# Side-chain replacements in a nanobody against a UPF0033 protein

The target was a bacterial UPF0033 domain-containing protein, possibly represented here by a single domain. Its binding site combined an exposed strand, the loop following it and one face of a neighbouring helix.

Target sequence: MEEKRYVLDLRGEPCPYPVVYSLQVLAELESGALLEILADCPQSFKSVPEEVVKAGYEMVEPPQKIGPTLRFLVRKP

Starting nanobody (VHH): EVQLVESGGGLVQPGRSLTLSCAASGSIDDFPYVGWYRQAPGKQRELVAAIIPRPIVIADSVKGRFTISRDNAKNSIYLQMNSLRPEDTALYYCARNDSGNSTADYWGQGTQVTVSS

Backbone model:
Amino acid sequence: MEEKRYVLDLRGEPCPYPVVYSLQVLAELESGALLEILADCPQSFKSVPEEVVKAGYEMVEPPQKIGPTLRFLVRKP
Amino acid sequence: EVQLVESGGGLVQPGRSLTLSCAASGSIDDFPYVGWYRQAPGKQRELVAAIIPRPIVIADSVKGRFTISRDNAKNSIYLQMNSLRPEDTALYYCARNDSGNSTADYWGQGTQVTVSS
């Protein structure tokens, strides 16, 4: 419905920084927000979902690979 | 000790532009997270855009219209707001986080932006 959506583009950032930056942004977002995360460091495909769930955030969709881009959609509860 | 002072707000017509400035008393080179937030009356404060320290997070509702930038020489953070709409009306404030482990630690007092015909 009327969920605030954000885009965080981390393509070009080396691992493990996509995890670090994703968690930092999620901490700053308002409750109910959706964060679209783009990355291209291969380890992020596993580490971003694992760490955001561990921190209490919600994966809205399964992680996607779109060519070299890794895409995640995360909700801040 | 650290101060953030916003400026550049005002009353403008829809479709016009404003540039918000945030002057910091300390060096912003030391801030891994700097961002702009806004809060309309009766609504939850929301992130508009932030720099971390190179990547940018931005709200979909302003993507393509708003641009955040940092000028370390002037110790300032800017929000260029183009194609303003009535829903952009809010109190805008800048914030920074210098710890990396928590939400933004320092906030300005805000500058009002009103978009009305």

All structures and outcomes described here were predicted by computation, and none was tested in an experiment. Residues are numbered sequentially along each chain, without an antibody numbering scheme.

In the starting model, the backbones of binder Ile58 and Asp60 hydrogen-bonded to the target strand at Val7 and Arg5. The binder's second complementarity-determining region (CDR2) covered a largely hydrophobic patch that included target Tyr6, Leu8, Leu10, Tyr21 and Val25, while CDR1 and CDR3 met the helix around target Glu28. Each mutant was made from, and compared with, the best design so far, called the incumbent.

## 1. R54S

In the R54S mutant, the predicted bond with the target was about as strong as in the incumbent, the starting design. Binder Arg54, in CDR2, had formed a salt bridge with Glu13 in the target loop, whereas serine only grazed that residue. The bridge apparently added little, as often happens when water competes for both charges. The incumbent kept its arginine.

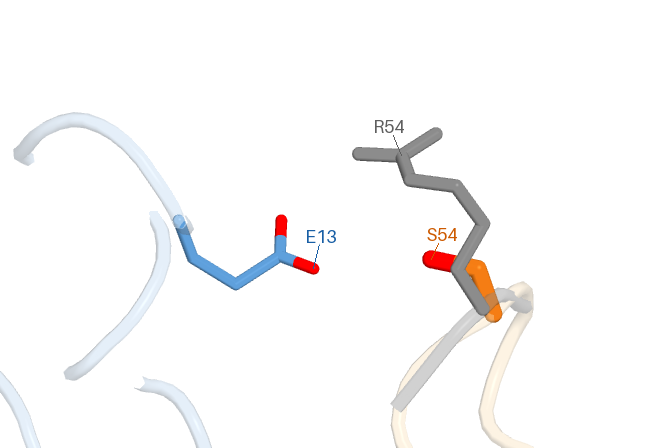
R54S beside target Glu13, with the old side chain in gray, the new one in orange and the target in blue. These views use one predicted model apiece and draw its polar contacts as dashes; the description keeps to bonds found in a majority of the models.

## 2. V57W/A59Y

Predicted affinity for V57W/A59Y showed a large decline from the incumbent. In CDR2, Val57 had rested against target Tyr6, Leu8 and Val25, and Ala59 against target Tyr6. The mutant could not be placed reliably on the target. Two large aromatic rings may have overcrowded a surface that fitted small side chains, but their separate effects were unknown. Neither was kept.

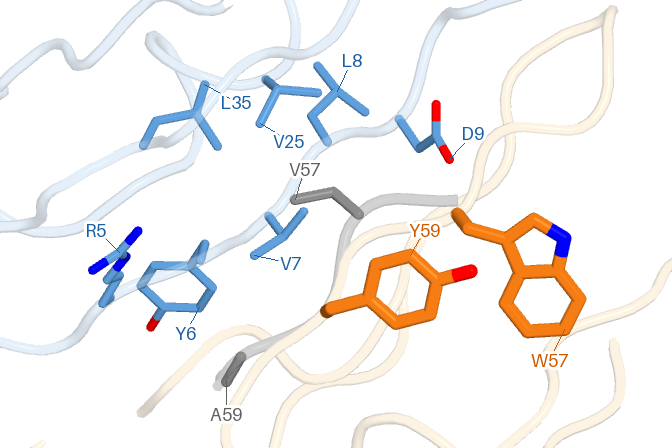
V57W/A59Y with target Arg5 through Asp9, Val25 and Leu35.

## 3. R54L/I56L

R54L/I56L yielded a binder expected to grip the target far less firmly than the incumbent. Binder Arg54 had paired with target Glu13, while Ile56, also in CDR2, had only brushed target Val7, Leu8 and Asp9. No dependable bound arrangement emerged, and the pair was dropped. Because serine had shown the salt bridge to be dispensable, suspicion fell on I56L, although leucine at position 54 could have carried its own cost.

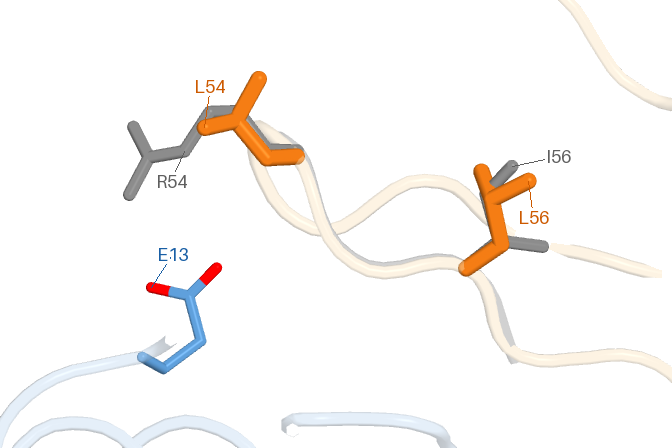
R54L/I56L with target Glu13.

## 4. R54H

R54H seemed not to matter for predicted binding, and the incumbent stood. Histidine exchanged the salt bridge to target Glu13 for a hydrogen bond with the same residue. Together with the serine result, this suggested that binder position 54 did not need a full positive charge.

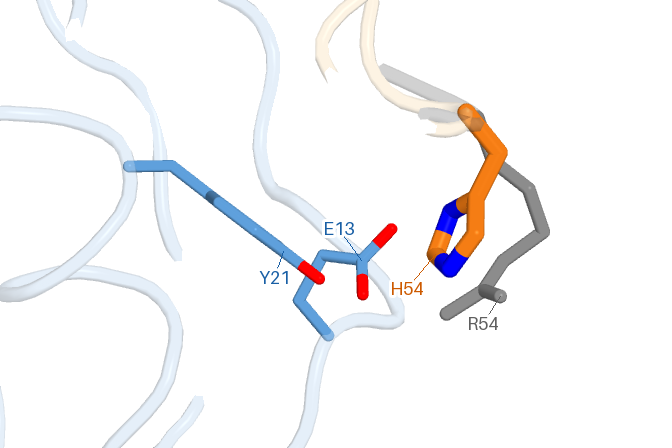
R54H with target Glu13 and Tyr21.

## 5. R54G

In the R54G mutant, the modelled bond with the target was weaker than in the incumbent. Glycine lost the bridge to target Glu13 and made no lasting contact in its place. That loss alone was a poor explanation, since serine had given up the same bridge without penalty. More plausibly, glycine's backbone freedom loosened the CDR2 turn between Pro53 and Pro55, both of which touched the target. Arginine stayed.

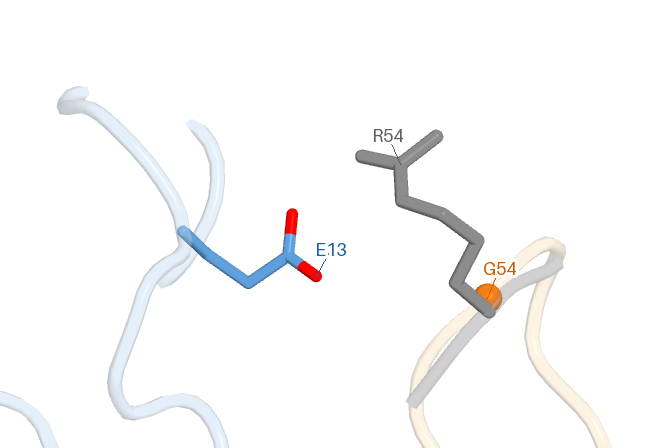
R54G with target Glu13.

## 6. V57M

Computed affinity for V57M declined from the incumbent. Methionine kept valine's contacts with target Tyr6, Leu8 and Val25 and reached further, to Leu29 and Leu35. Meanwhile, binder framework residue Glu46 stopped packing against target Lys4. The long, flexible side chain may have been costly to immobilize or may have nudged the binder out of position. Touching more residues did not amount to a better fit, and valine remained.

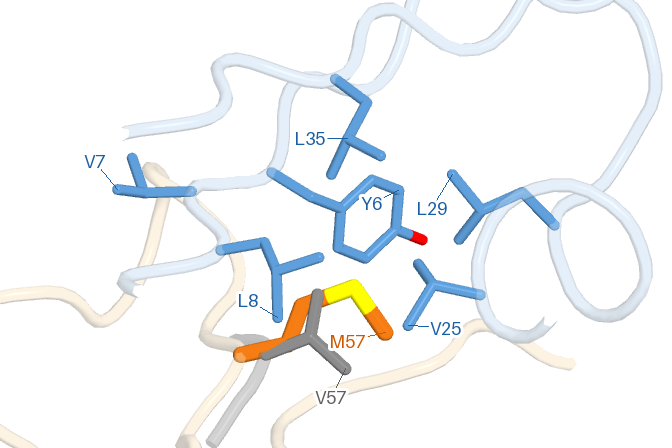
V57M among target Tyr6, Val7, Leu8, Val25, Leu29 and Leu35.

## 7. P55M/I56L

P55M/I56L produced a binder predicted to hold the target much less firmly than the incumbent. Binder Pro55 had nestled against target Leu10, Glu13 and Tyr21, beside the lightly contacting binder Ile56. The mutant's placement was too uncertain for new contacts to be read. Losing proline's rigid ring could have disturbed the turn, but I56L had also appeared in mutant 3, so the blame could not be assigned. Both replacements were discarded.

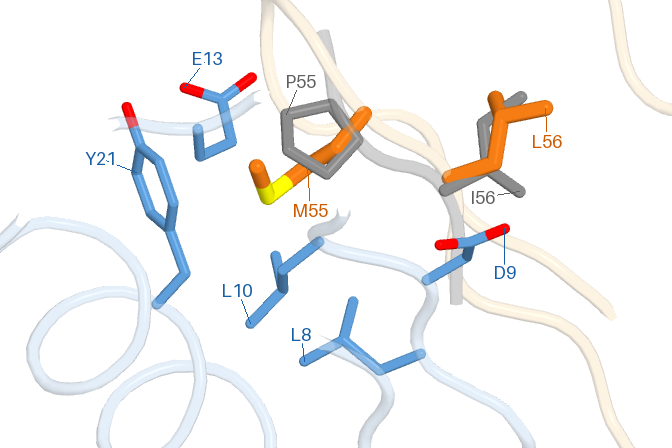
P55M/I56L with target Leu8, Asp9, Leu10, Glu13 and Tyr21.

## 8. I52V/R54Y

I52V/R54Y appeared to leave modelled binding about level with the incumbent and was not adopted. Valine at CDR2 position 52 preserved isoleucine's packing against Gln24 and Val25 on the target helix. Binder Tyr54 made no persistent contact in place of the salt bridge, and binder Val57 lost touch with target Tyr6. The result again suggested that pairing with target Glu13 was optional.

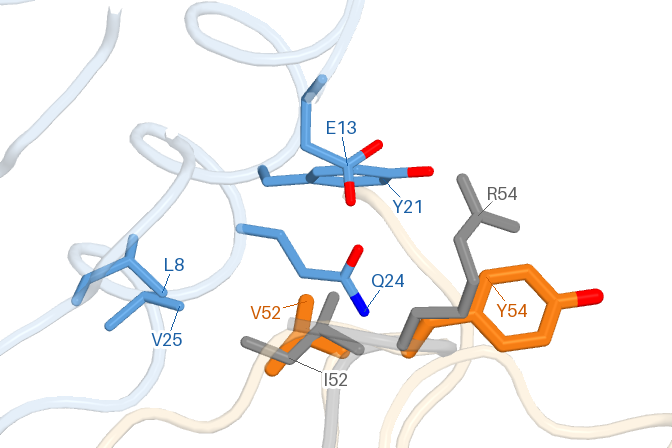
I52V/R54Y with target Leu8, Glu13, Tyr21, Gln24 and Val25.

## 9. Y33W/T103G

In the Y33W/T103G mutant, the predicted bond with the target was stronger than in the incumbent. In CDR1, Tyr33 had lain against target Gln24 and Glu28, whereas tryptophan covered Val25 and Glu28. In CDR3, Thr103 had only skimmed target Ala27 and Glu28, whereas glycine made a backbone hydrogen bond to Glu28.

The broader ring may have suited the hydrophobic target Val25, and glycine may have let the backbone approach the helix, but neither replacement was tried alone. The gain came despite lost packing of binder Glu46, Ile52 and Val57 against target Lys4, Val25 and Tyr6, respectively. This mutant became the incumbent, carrying both replacements forward.

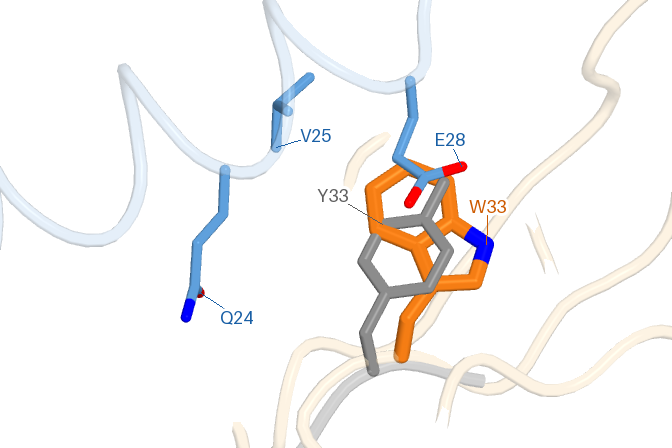
Y33W with target Gln24, Val25 and Glu28.

## 10. I58Y

Predicted affinity for I58Y fell far below that of the new incumbent. This CDR2 position kept its backbone hydrogen bond with target Val7, and binder Asp60 gained packing against that valine. However, binder Pro53 lost its contact with target Tyr21, as did binder Pro55 with target Glu13. The bulky ring may have tilted CDR2, disturbing the turn while the strand pairing held. Isoleucine was retained.

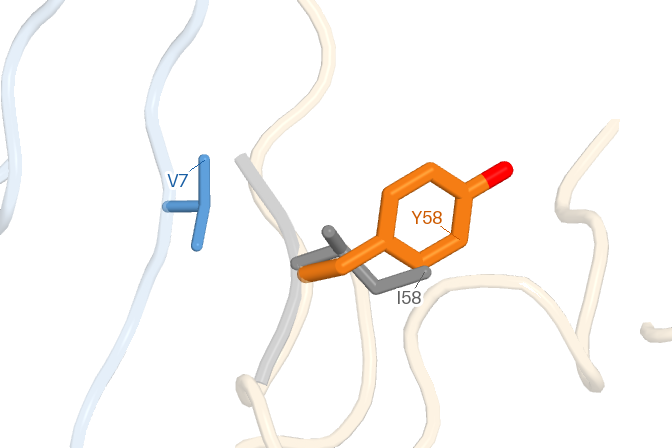
I58Y with target Val7.

## 11. N97R

N97R yielded a binder expected to grip the target more firmly than the incumbent. Asn97, in CDR3, had hydrogen-bonded to target Glu28. Arginine formed a salt bridge with that glutamate and also packed against it, so both its charge and its length probably helped. Unlike the bridge to target Glu13, this one joined a cluster of contacts on the same acidic residue, including that of binder Trp33. The incumbent became Y33W/N97R/T103G.

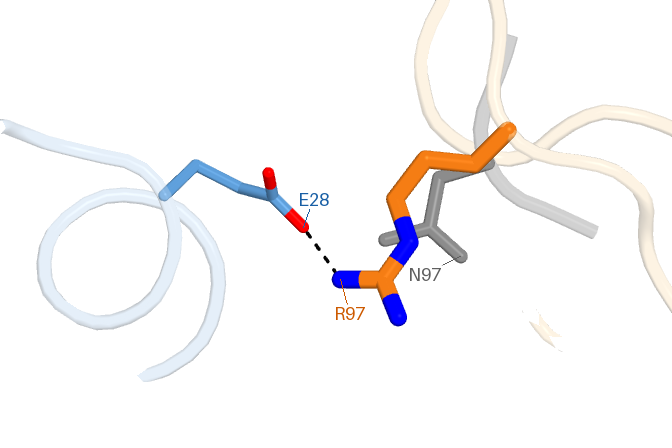
N97R with target Glu28.

## 12. I56T

I56T seemed to hurt predicted binding and was set aside. Like isoleucine, threonine made only glancing contact with target Val7, Leu8 and Asp9, so the contacts did not explain the decline. One possibility was that isoleucine supported the shape of CDR2 in a way the smaller, more polar threonine could not.

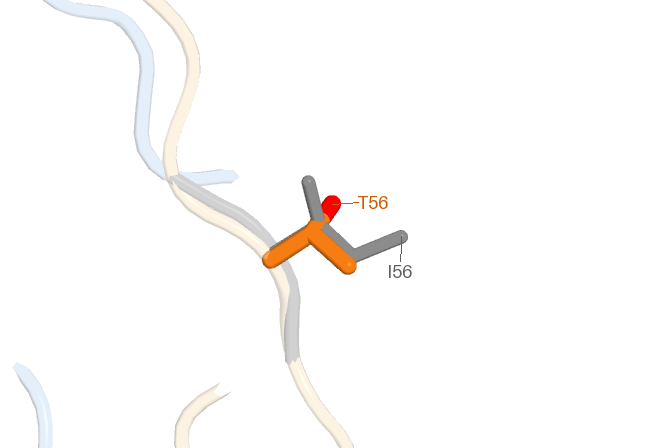
I56T, with no target residue near enough to be drawn.

## 13. I56T/V57I

In the I56T/V57I mutant, the computed bond with the target was far weaker than in the incumbent. Binder Thr56 now formed a backbone hydrogen bond with target Asp9, but binder position 57 traded target Leu8 and Val25 for Tyr6 and Leu35. The drop exceeded that of I56T alone, suggesting that V57I added harm in this setting, perhaps because even one extra carbon unseated the side chain. Neither replacement went forward.

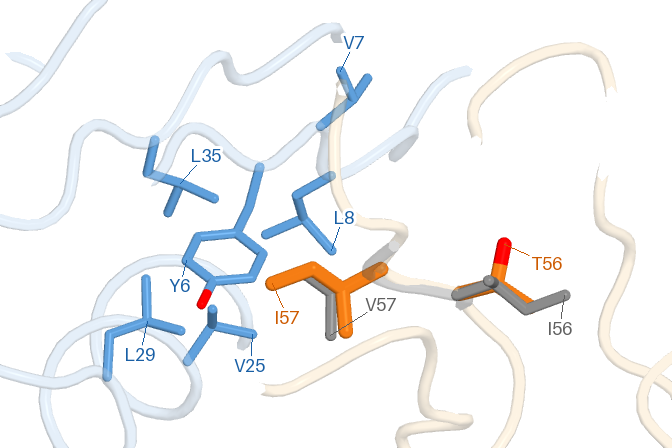
I56T/V57I with target Tyr6, Val7, Leu8, Val25, Leu29 and Leu35.

## 14. I58F

Modelled affinity for I58F declined from the incumbent, which stayed in place. The backbone hydrogen bond to target Val7 survived, and binder framework residue Lys43 even gained a salt bridge with target Glu2, so the contacts offered no clear cause. Phenylalanine cost less than tyrosine had, but both results suggested that the compact, strand-favoring isoleucine suited this position better than an aromatic ring.

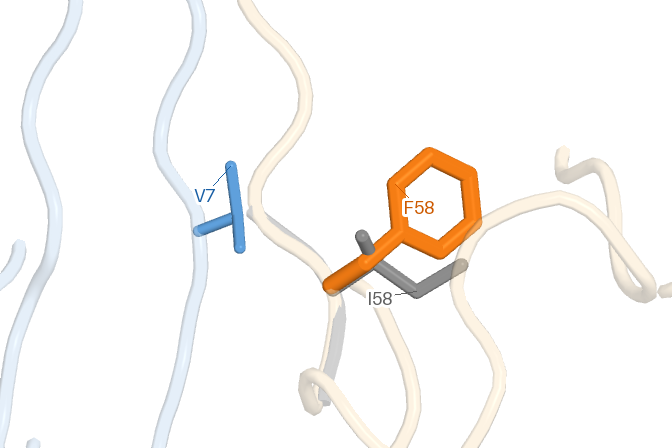
I58F with target Val7.

## 15. A104Y

A104Y gave a binder predicted to hold the target about as firmly as the incumbent. The backbone of Ala104, in CDR3, had bonded to target Glu28 in the starting design, but the residue had no stable target contact in the incumbent. Tyrosine found none either, and binder Ile52 lost its packing against target Gln24. The added ring apparently had nothing to engage, and alanine was kept.

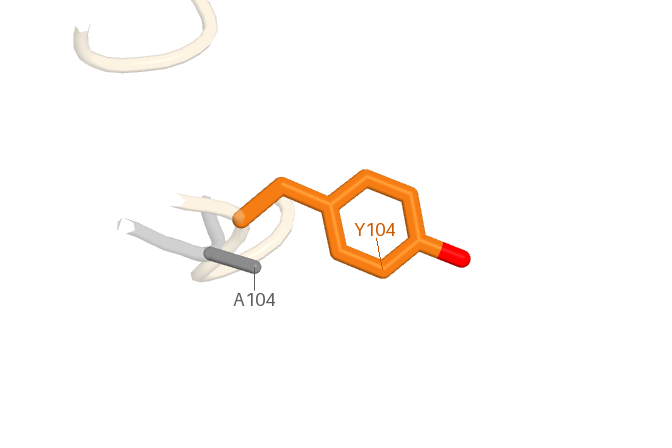
A104Y, with no target residue close enough to appear.

## 16. P55I

P55I appeared to hurt predicted binding severely and was rejected. Isoleucine touched the same target residues as proline, namely Leu10, Glu13 and Tyr21, although binder Ile52 lost its packing against target Gln24. That loss had been tolerated in mutant 15, so it hardly explained the drop. More likely, proline's ring held the CDR2 turn in a shape that hydrophobic bulk could not reproduce.

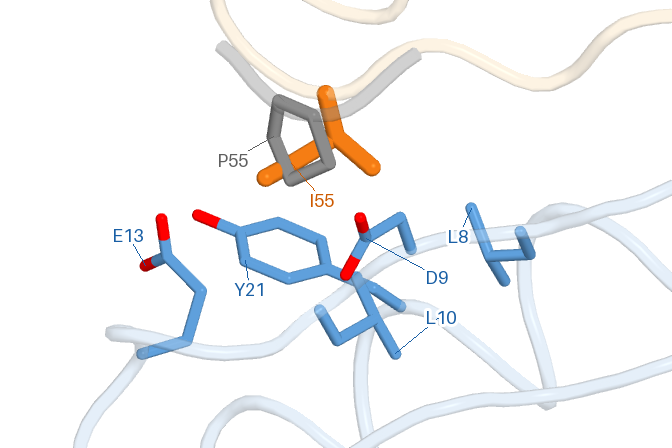
P55I with target Leu8, Asp9, Leu10, Glu13 and Tyr21.

## The resulting design and what the target wants

The best design overall was Y33W/N97R/T103G, which was predicted to bind better than the starting nanobody and had a confidently modelled interface.

Final sequence: EVQLVESGGGLVQPGRSLTLSCAASGSIDDFPWVGWYRQAPGKQRELVAAIIPRPIVIADSVKGRFTISRDNAKNSIYLQMNSLRPEDTALYYCARRDSGNSGADYWGQGTQVTVSS

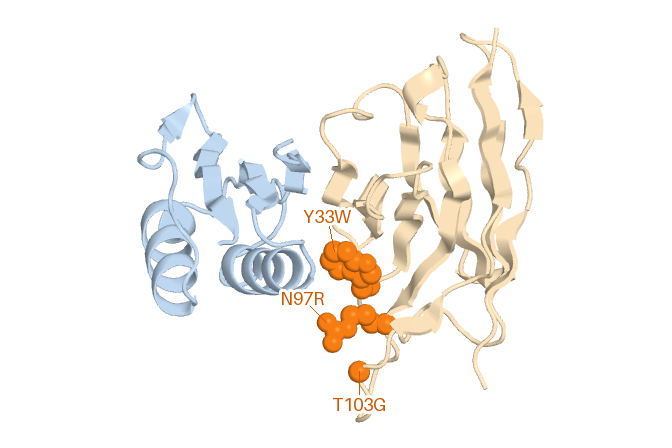
The whole final complex, with the target in pale blue, the binder in pale orange and the side chains changed from the start as orange spheres.

Along the target strand, the predictions favored preserving the backbone pairing of binder Ile58 and Asp60 with target Val7 and Arg5. Binder Leu47 and Ala59 against target Tyr6, and a salt bridge from binder Glu46 to target Lys4, accompanied that pairing.

Over the hydrophobic patch, they favored a compact and probably rigid CDR2: proline at 55 against target Leu10 and Tyr21, valine at 57 against target Leu8 and Val25, and isoleucine at 56 and 58. Replacing Pro55 or Ile56, enlarging Val57 and putting an aromatic ring at 58 were the changes to avoid, although some were seen only in pairs. Binder position 54 did not need its salt bridge, but glycine there was disfavored.

The predicted gains came at the helix, around target Glu28. There the models favored a long, positively charged arginine at binder position 97, together with the jointly introduced tryptophan at 33, which offered a broad packing surface, and glycine at 103.